Client: The target is a pentapeptide repeat-containing protein from Glycomyces: MRFRKIDDERSMRRPAIEAESLEAIEDELDYDFELSDRVLKGDIWAGGSGDGVLEQSSISDADLSGTVLSPFEAVDVTVDHSVLSNGRWERLTARRLEITGSQLVGWQAQFALASDVYVADCRADFAGISIGKAKGPVVFERCRFQNASFLGDFSKAIFIDCSFPGADFSRVANAKGCDMRRSTLAGITGLMSLRGTLITADQAVDLAGELATAAGFTLA

My starting design is a 63-residue minibinder: MNVPYQVYKKFDIDNFNQEELQLMKKLFQSPRDKEIESKIEAFLESGGSVEDLKKFLRKNFGQ

A model of the two together, with the target as the first chain:
């Protein structure tokens, strides 16, 4: 099992993929797929609809924009340098999923289960991220979440070097253990739903006005 | 069809105010509506301005 170090005390599992044995996916997106040891490139899935299981596979330099995947199970999957924008991934079961260097503008990801999910170097403006059950770390690193929406269980979420201008956390149900200590929090809404989130003292000073308003004070 | 993303790419959202950004959010997060998407596509093909787009969004997603 390969690991990614999150910080001095925490790590997460990485996708287990046999890179030398990957075969190209050459068929368009369809229903009831069960794909293992595959690589998807290019645009053959763009705008498609389907459901199924992808395991031990790579999505690389691919256009998956506008895809509707419902349900979708991703186990040991990497996505890199791809476009997921305006996709709707519903009843998503993700175990050891990495998404890096990708466009997530307007991506609607409804994780029924998330375990060891790593998202990095992504633009996720207007994205909707929902987590029903978090069974392992869910880490976002160097992502922009302008006007994104967050819903559900973020108790295992860690945000590193992210920004959240206009992001809405009001529908987060559980933030106890969520770690935002290494991110820029200016512009966040729904702060009362982030009870239990780890922040630094400097962040609390920077957010004093927003925190006071969330606590019911009127600023003059 | 990826109409909301076409809108995002064509126009510089960094110059949108908060009301306009909320309209863009509704465009991405609302259920897909083929009639509305078809109207947006026709608008984009006609070469409409940023201000015309903002008016269109207010009409279809405002209130």
């Amino acid at each position: 099992m390969r690991f990614r170090k999150i910080d001095d005390e925490r790590s997460m599992r990485r996708p287990a993929i046999e890179a030398e044995s990957l075969e190209a996916i050459e068929d368009e997106l369809d229903y009831d797929f069960e794909l293992s040891d595959r690589v998807l490139k290019g645009d053959i899935w763009a705008g498609g609809s389907g459901d199924g299981v992808l395991e031990q596979s790579s999505i690389s330099d691919a256009d998956l924009s506008g895809t509707v995947l419902s349900p979708f199970e991703a186990v040991d999957v990497t996505v890199d340098h791809s476009v997921l924008s305006n996709g709707r991934w519903e009843r998503l079961t993700a175990r050891r999923l990495e998404i890096t260097g990708s466009q997530l503008v307007g991506w609607q990801a409804q994780f029924a289960l998330a375990s060891d999910v790593y998202v990095a170097d992504c633009r996720a403006d207007f994205a909707g991220i929902s987590i029903g059950k978090a069974k392992g770390p869910v880490v976002f690193e160097r992502c922009r979440f302008q006007n994104a929406s967050f819903l559900g269980d973020f108790s295992k979420a860690i945000f590193i070097d992210c920004s959240f201008p206009g992001a809405d956390f009001s529908r987060v149900a559980n933030a106890k253990g969520c770690d935002m200590r290494r991110s820029t929090l200016a512009g966040i809404t729904g702060l009362m739903s982030l009870r239990g989130t780890l922040i630094t003292a400097d962040q609390a000073v920077d957010l004093a006005g927003e925190l006071a308003t969330a606590a019911g004070f009127t600023l003059a | 069809m990826n109409v909301p993303y076409q809108v995002y790419k064509k126009f510089d959202i960094d110059n949108f105010n908060q009301e306009e950004l909320q309209l863009m959010k509704k465009l991405f997060q609302s259920p897909r509506d083929k009639e509305i998407e078809s109207k947006i596509e026709a608008f984009l093909e006609s070469g409409g301005s940023v201000e015309d787009l903002k008016k269109f969004l207010r009409k279809n997603f405002g209130q």

Where does it sit?

Consultant: Across the target's loops and the strands beside them. Tyr5 and Tyr8 on the binder's first helix, and Leu21, Met24, Lys25 and Phe28 on its second, lie against a patch that includes target Asn86, Val105 and Phe126. All structures and binding outcomes here are computed from modelled interfaces, not measured.

Client: With that as the template, what does proline in place of Lys34 do to the strength of the complex?

Consultant: It is predicted to strengthen it greatly, so this mutant becomes the template. Neither residue has a steady target contact from its place in the third helix, so contacts don't explain the gain. Proline may stiffen the local backbone.

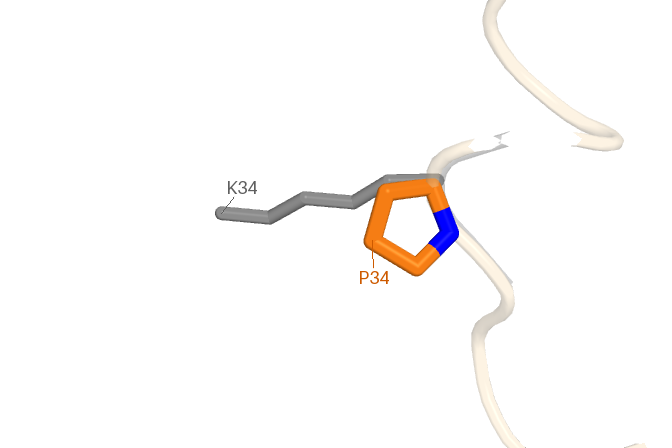
Proline in place of Lys34, with no target residue near enough to draw; close-ups show old side chains gray, new ones orange and target residues blue. The close-ups each come from a single predicted structure, whose polar contacts are dashed; the text goes by what most predictions agree on, which may be fewer bonds.

Client: Does the mutant with leucine in place of Asp14 bind less well than the template?

Consultant: Yes, far less well in the model. This loop aspartate forms a salt bridge with target Arg144, while uncharged leucine finds no lasting partner. Binder Gln29 also loses two hydrogen bonds, but the missing charge pair is the likelier cause.

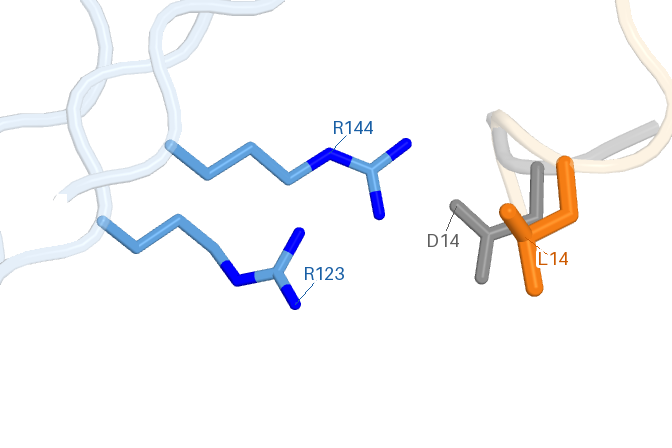
Leucine in place of Asp14, with target Arg123 and Arg144.

Client: Should histidine in place of Asn2, with tyrosine in place of Leu21, go into the affinity-maturation round?

Consultant: No; the pair is predicted to undermine binding badly. Histidine reaches beyond target Ser65 to Gly66 and Asn86, and tyrosine adds a hydrogen bond to target Gln146. Yet binder Lys25, Phe28 and Gln29 each lose a polar contact, so the bulkier rings may shift the second helix.

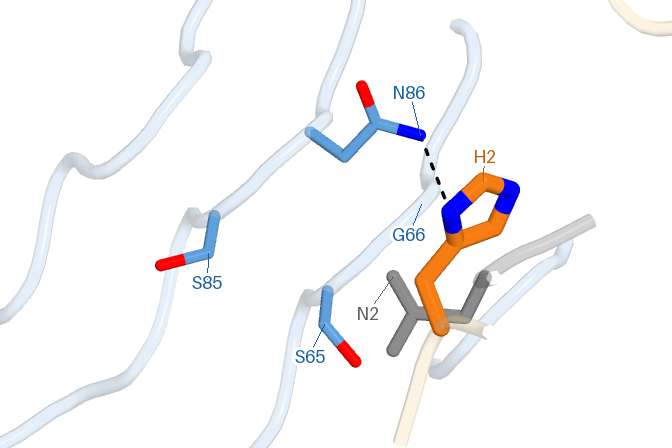
Histidine in place of Asn2, with target Ser65, Gly66, Ser85 and Asn86.

Client: What do isoleucine in place of Tyr8 and phenylalanine in place of Lys25 do to the complex?

Consultant: They are expected to weaken it sharply, and no reliable binding mode emerges. Tyr8 normally rests on target Val105 and Phe126 and hydrogen-bonds to Arg123 and Asp125, while Lys25 pairs with target Ser149 and Asp168. Neither replacement side chain can make those polar bonds; either could be responsible.

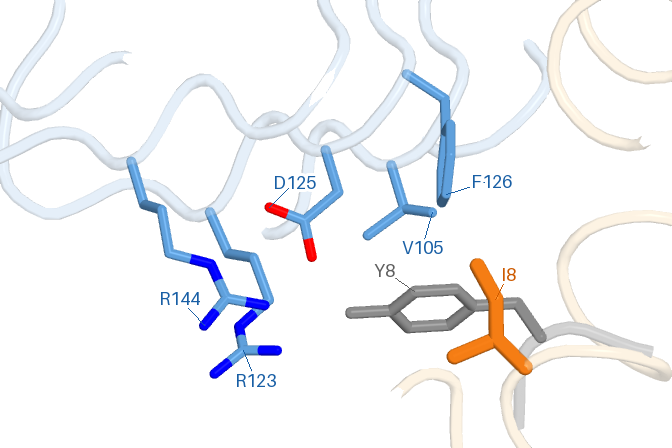
Isoleucine in place of Tyr8, laid onto the template's pose, with target Val105, Arg123, Asp125, Phe126 and Arg144.

Client: Does a mutant with leucine in place of both Tyr8 and Phe28 bind less well?

Consultant: Yes, much less well by prediction. Leu8 keeps only target Val105 and loses both hydrogen bonds. Leu28 still touches target Asn86 and Phe126 but no longer Val105 or Gly106. Leucine appears too small to cover what the rings cover, though the two effects can't be separated.

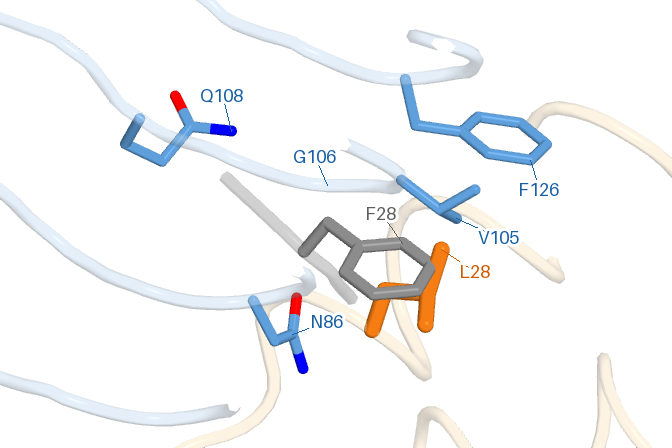
Leucine in place of Phe28, with target Asn86, Val105, Gly106 and Phe126.

Client: Should phenylalanine in place of Leu21 go forward?

Consultant: No; it seems to reduce predicted binding. The ring keeps leucine's contacts with target Phe126 and Asn147 and adds Gln146, but binder Lys25, one helical turn along, comes off Phe126. A ring here probably crowds its neighbours, which would fit the tyrosine mutant too.

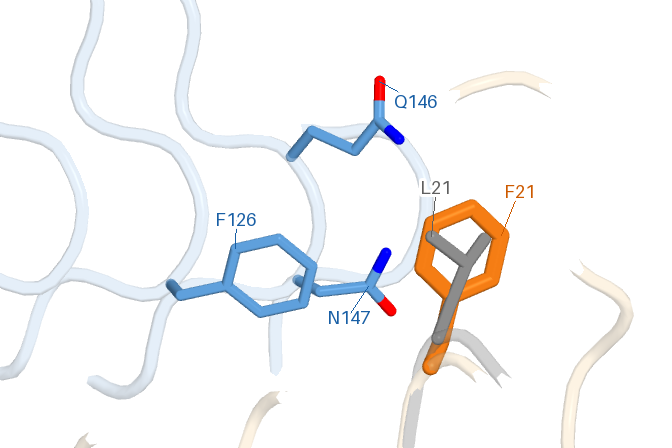
Phenylalanine in place of Leu21, with target Phe126, Gln146 and Asn147.

Client: What do asparagine in place of Tyr5 and glutamine in place of Ser30 do to binding strength?

Consultant: They weaken it greatly in the model, leaving the binder's placement uncertain. Tyr5 spans target Val83, Ser85 and Val105, a surface that small, polar asparagine would cover poorly. Ser30 bonds to target Arg88 through its backbone, which glutamine shares, so I suspect the lost ring more.

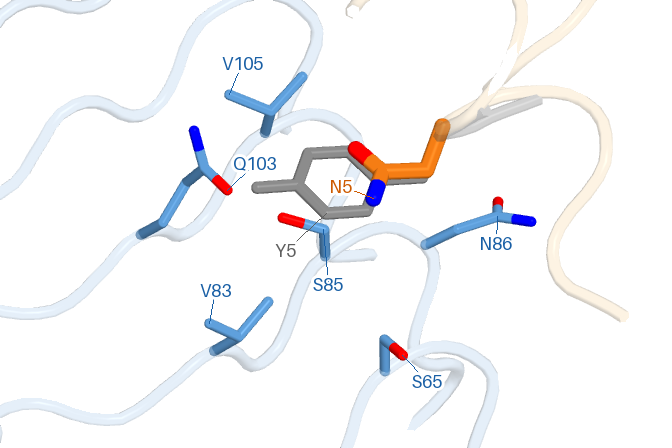
Asparagine in place of Tyr5, with target Val83, Ser85, Gln103 and Val105.

Client: With tryptophan in place of Tyr8 and tyrosine in place of Arg32, does the mutant bind less well?

Consultant: Yes, the predicted drop is large. Tryptophan touches more of the target, including Gln103, and still hydrogen-bonds to Asp125, but loses the bond to Arg123. Loop residue Arg32 bonds to the backbone of target Gly66 and Asn86, whereas tyrosine settles on nothing. Extra packing apparently can't offset those losses.

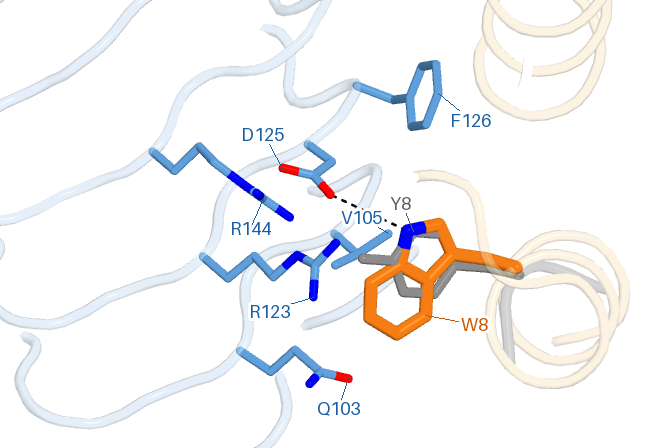
Tryptophan in place of Tyr8, with target Gln103, Val105, Arg123, Asp125 and Phe126.

Client: Should leucine in place of Met24, with glycine in place of Arg32, enter the maturation round?

Consultant: No; computed binding suffers heavily. Leucine touches target Phe126 just as methionine does. Glycine removes a positive charge near target Arg88, but also gives up arginine's hydrogen bonds to the target backbone. That may be the greater cost, although neither mutation is tested alone.

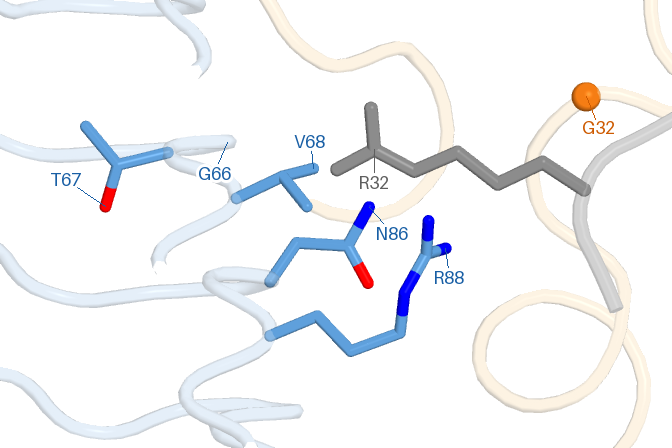
Glycine in place of Arg32, with target Gly66, Val68, Asn86 and Arg88.

Client: What do serine in place of Asn2 and tyrosine in place of Arg58 do to the complex?

Consultant: Nothing notable is predicted, so the template stays. Near the binder's N-terminus, serine trades asparagine's hydrogen bond with target Ser65 for one with Asn86, seemingly an even exchange. Position 58, in the fourth helix, has no lasting target contact either way.

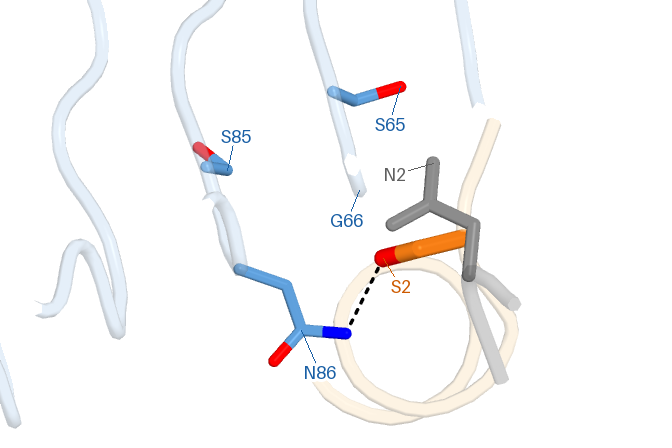
Serine in place of Asn2, with target Ser65, Gly66, Ser85 and Asn86.

Client: Does serine in place of Asn2, with threonine in place of Ile40, bind less well than the template?

Consultant: No, it is predicted to bind better, and both mutations join the template. Ser2 lies against target Ser65 and Asn86, while position 40, in the third helix, makes no steady contact before or after. Binder Tyr5 gains target Gln103, and Gln18 and Lys25 bond to target Asn147, although Lys25 loses its salt bridge. Serine's previous pairing was neutral, so threonine may help indirectly, but that is unproven.

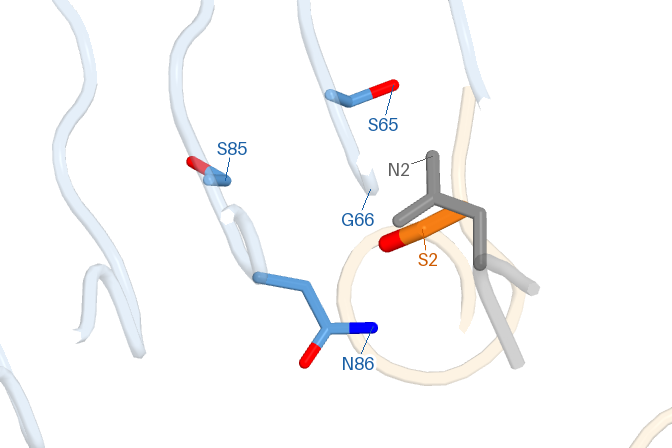
Serine in place of Asn2 in the Thr40 mutant, with target Ser65, Gly66, Ser85 and Asn86.

Client: Should glycine in place of Pro31, with histidine in place of Arg32, go into the round?

Consultant: Yes; they seem to boost predicted binding, giving a new template. Arginine here touches target Val68 and bonds to the Gly66 backbone. Histidine nestles against target Gly66, Val68 and Arg88 and bonds to the Asn86 backbone; being mostly uncharged, it should suit an arginine neighbour. Glycine only grazes target Asn86, but may free the loop to seat histidine.

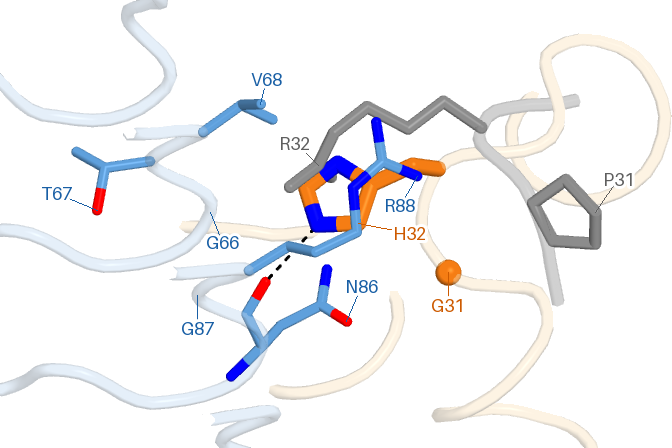
Glycine in place of Pro31 and histidine in place of Arg32, with target Gly66, Val68, Asn86 and Arg88.

Client: What does alanine in place of Phe28 do to the strength of the complex?

Consultant: It weakens it drastically in the prediction, with no dependable pose. The ring bridges target Asn86, Val105, Gly106 and Phe126, which a methyl group cannot do. As a lone mutation, this points to Phe28 as an anchor.

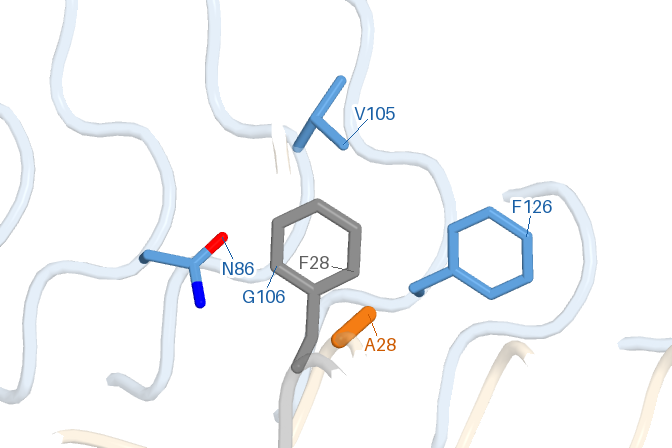
Alanine in place of Phe28, with target Asn86, Val105, Gly106 and Phe126.

Client: Does the mutant with arginine in place of Lys25 and tyrosine in place of Phe28 bind less well?

Consultant: Yes, far less well as modelled. Arginine bonds to the target's Asn147 backbone but gives up lysine's contacts with Phe126 and Ser149. Tyrosine loses target Asn86, as does binder Ser2's hydrogen bond. Keeping the charge and the ring is apparently not enough.

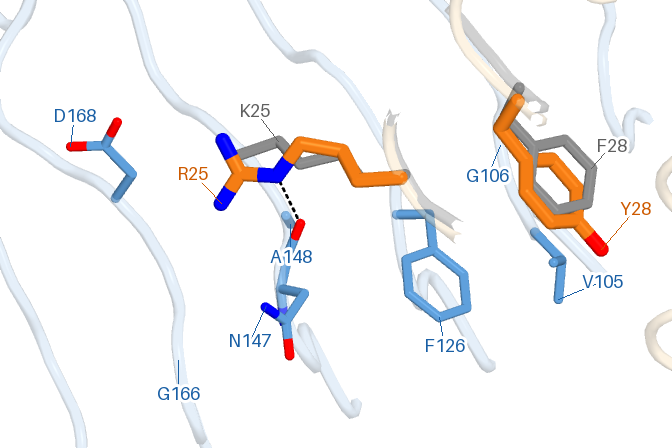
Arginine in place of Lys25 and tyrosine in place of Phe28, with target Val105, Gly106, Phe126 and Asn147.

Client: Should leucine in place of Lys25, again with tyrosine in place of Phe28, go forward?

Consultant: No; expected binding falls steeply, and the binder docks differently. Leucine lies on target Val105 and Phe126, without lysine's bond to Ser149. Tyrosine moves off target Gly106 and Phe126 to hydrogen-bond with Gln103, perhaps because its hydroxyl needs a polar partner.

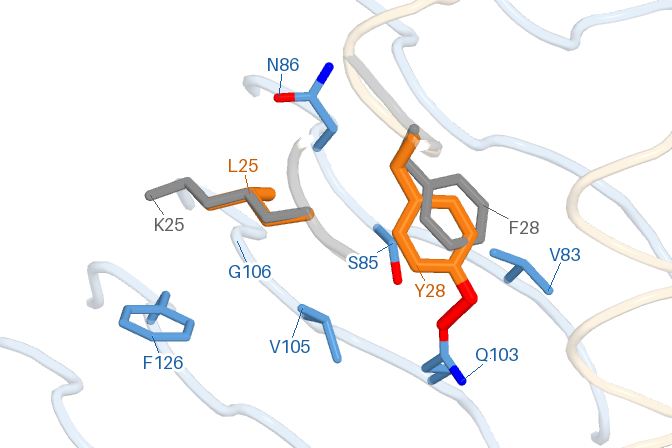
Leucine in place of Lys25 and tyrosine in place of Phe28, with the old binder laid onto the new pose and target Ser85, Gln103, Val105 and Phe126.

Client: What do tyrosine in place of Phe28 and alanine in place of Gly31 do to binding?

Consultant: They are predicted to weaken it greatly. Tyrosine keeps all of phenylalanine's partners and alanine sits more firmly on target Asn86, so contacts offer no explanation. Every Tyr28 mutant fares badly, suggesting a cost for burying the hydroxyl, though each carries a second mutation.

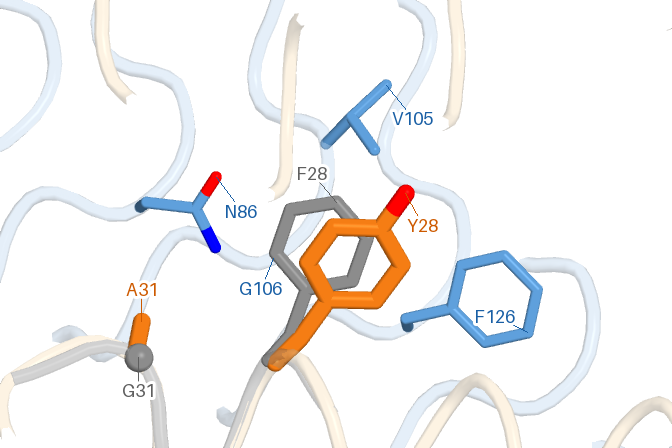
Tyrosine in place of Phe28 and alanine in place of Gly31, with target Asn86, Val105, Gly106 and Phe126.

Client: Which design comes out best overall?

Consultant: The one carrying Ser2, Gly31, His32, Pro34 and Thr40. It has a confidently modelled interface and is predicted to bind far better than the start: MSVPYQVYKKFDIDNFNQEELQLMKKLFQSGHDPEIESKTEAFLESGGSVEDLKKFLRKNFGQ

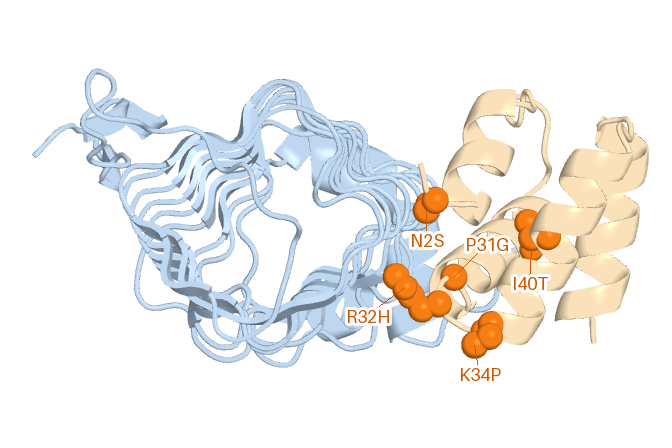
The final complex, target pale blue and binder pale orange, with side chains that differ from the start as orange spheres.

Client: So what does this target want from a binder?

Consultant: The predictions favor an aromatic core: Phe28 between target Val105 and Phe126, Tyr5 over Val83, and Tyr8 hydrogen-bonding to Arg123 and Asp125. Around target Phe126 they favor moderate bulk, as in binder Leu21, and Lys25, whose chain packs while its tip reaches target Ser149.

At the edges, they favor an acid at binder position 14 for target Arg144, a small polar residue at 2, and Gly31 with His32 beside target Arg88. Away from the interface, they favor Pro34. Avoid shrinking the core rings, adding a hydroxyl at 28, putting a ring at 21 or leaving 32 without a partner. Several of these lessons rest on paired mutations, and extra contacts alone don't ensure better predicted binding.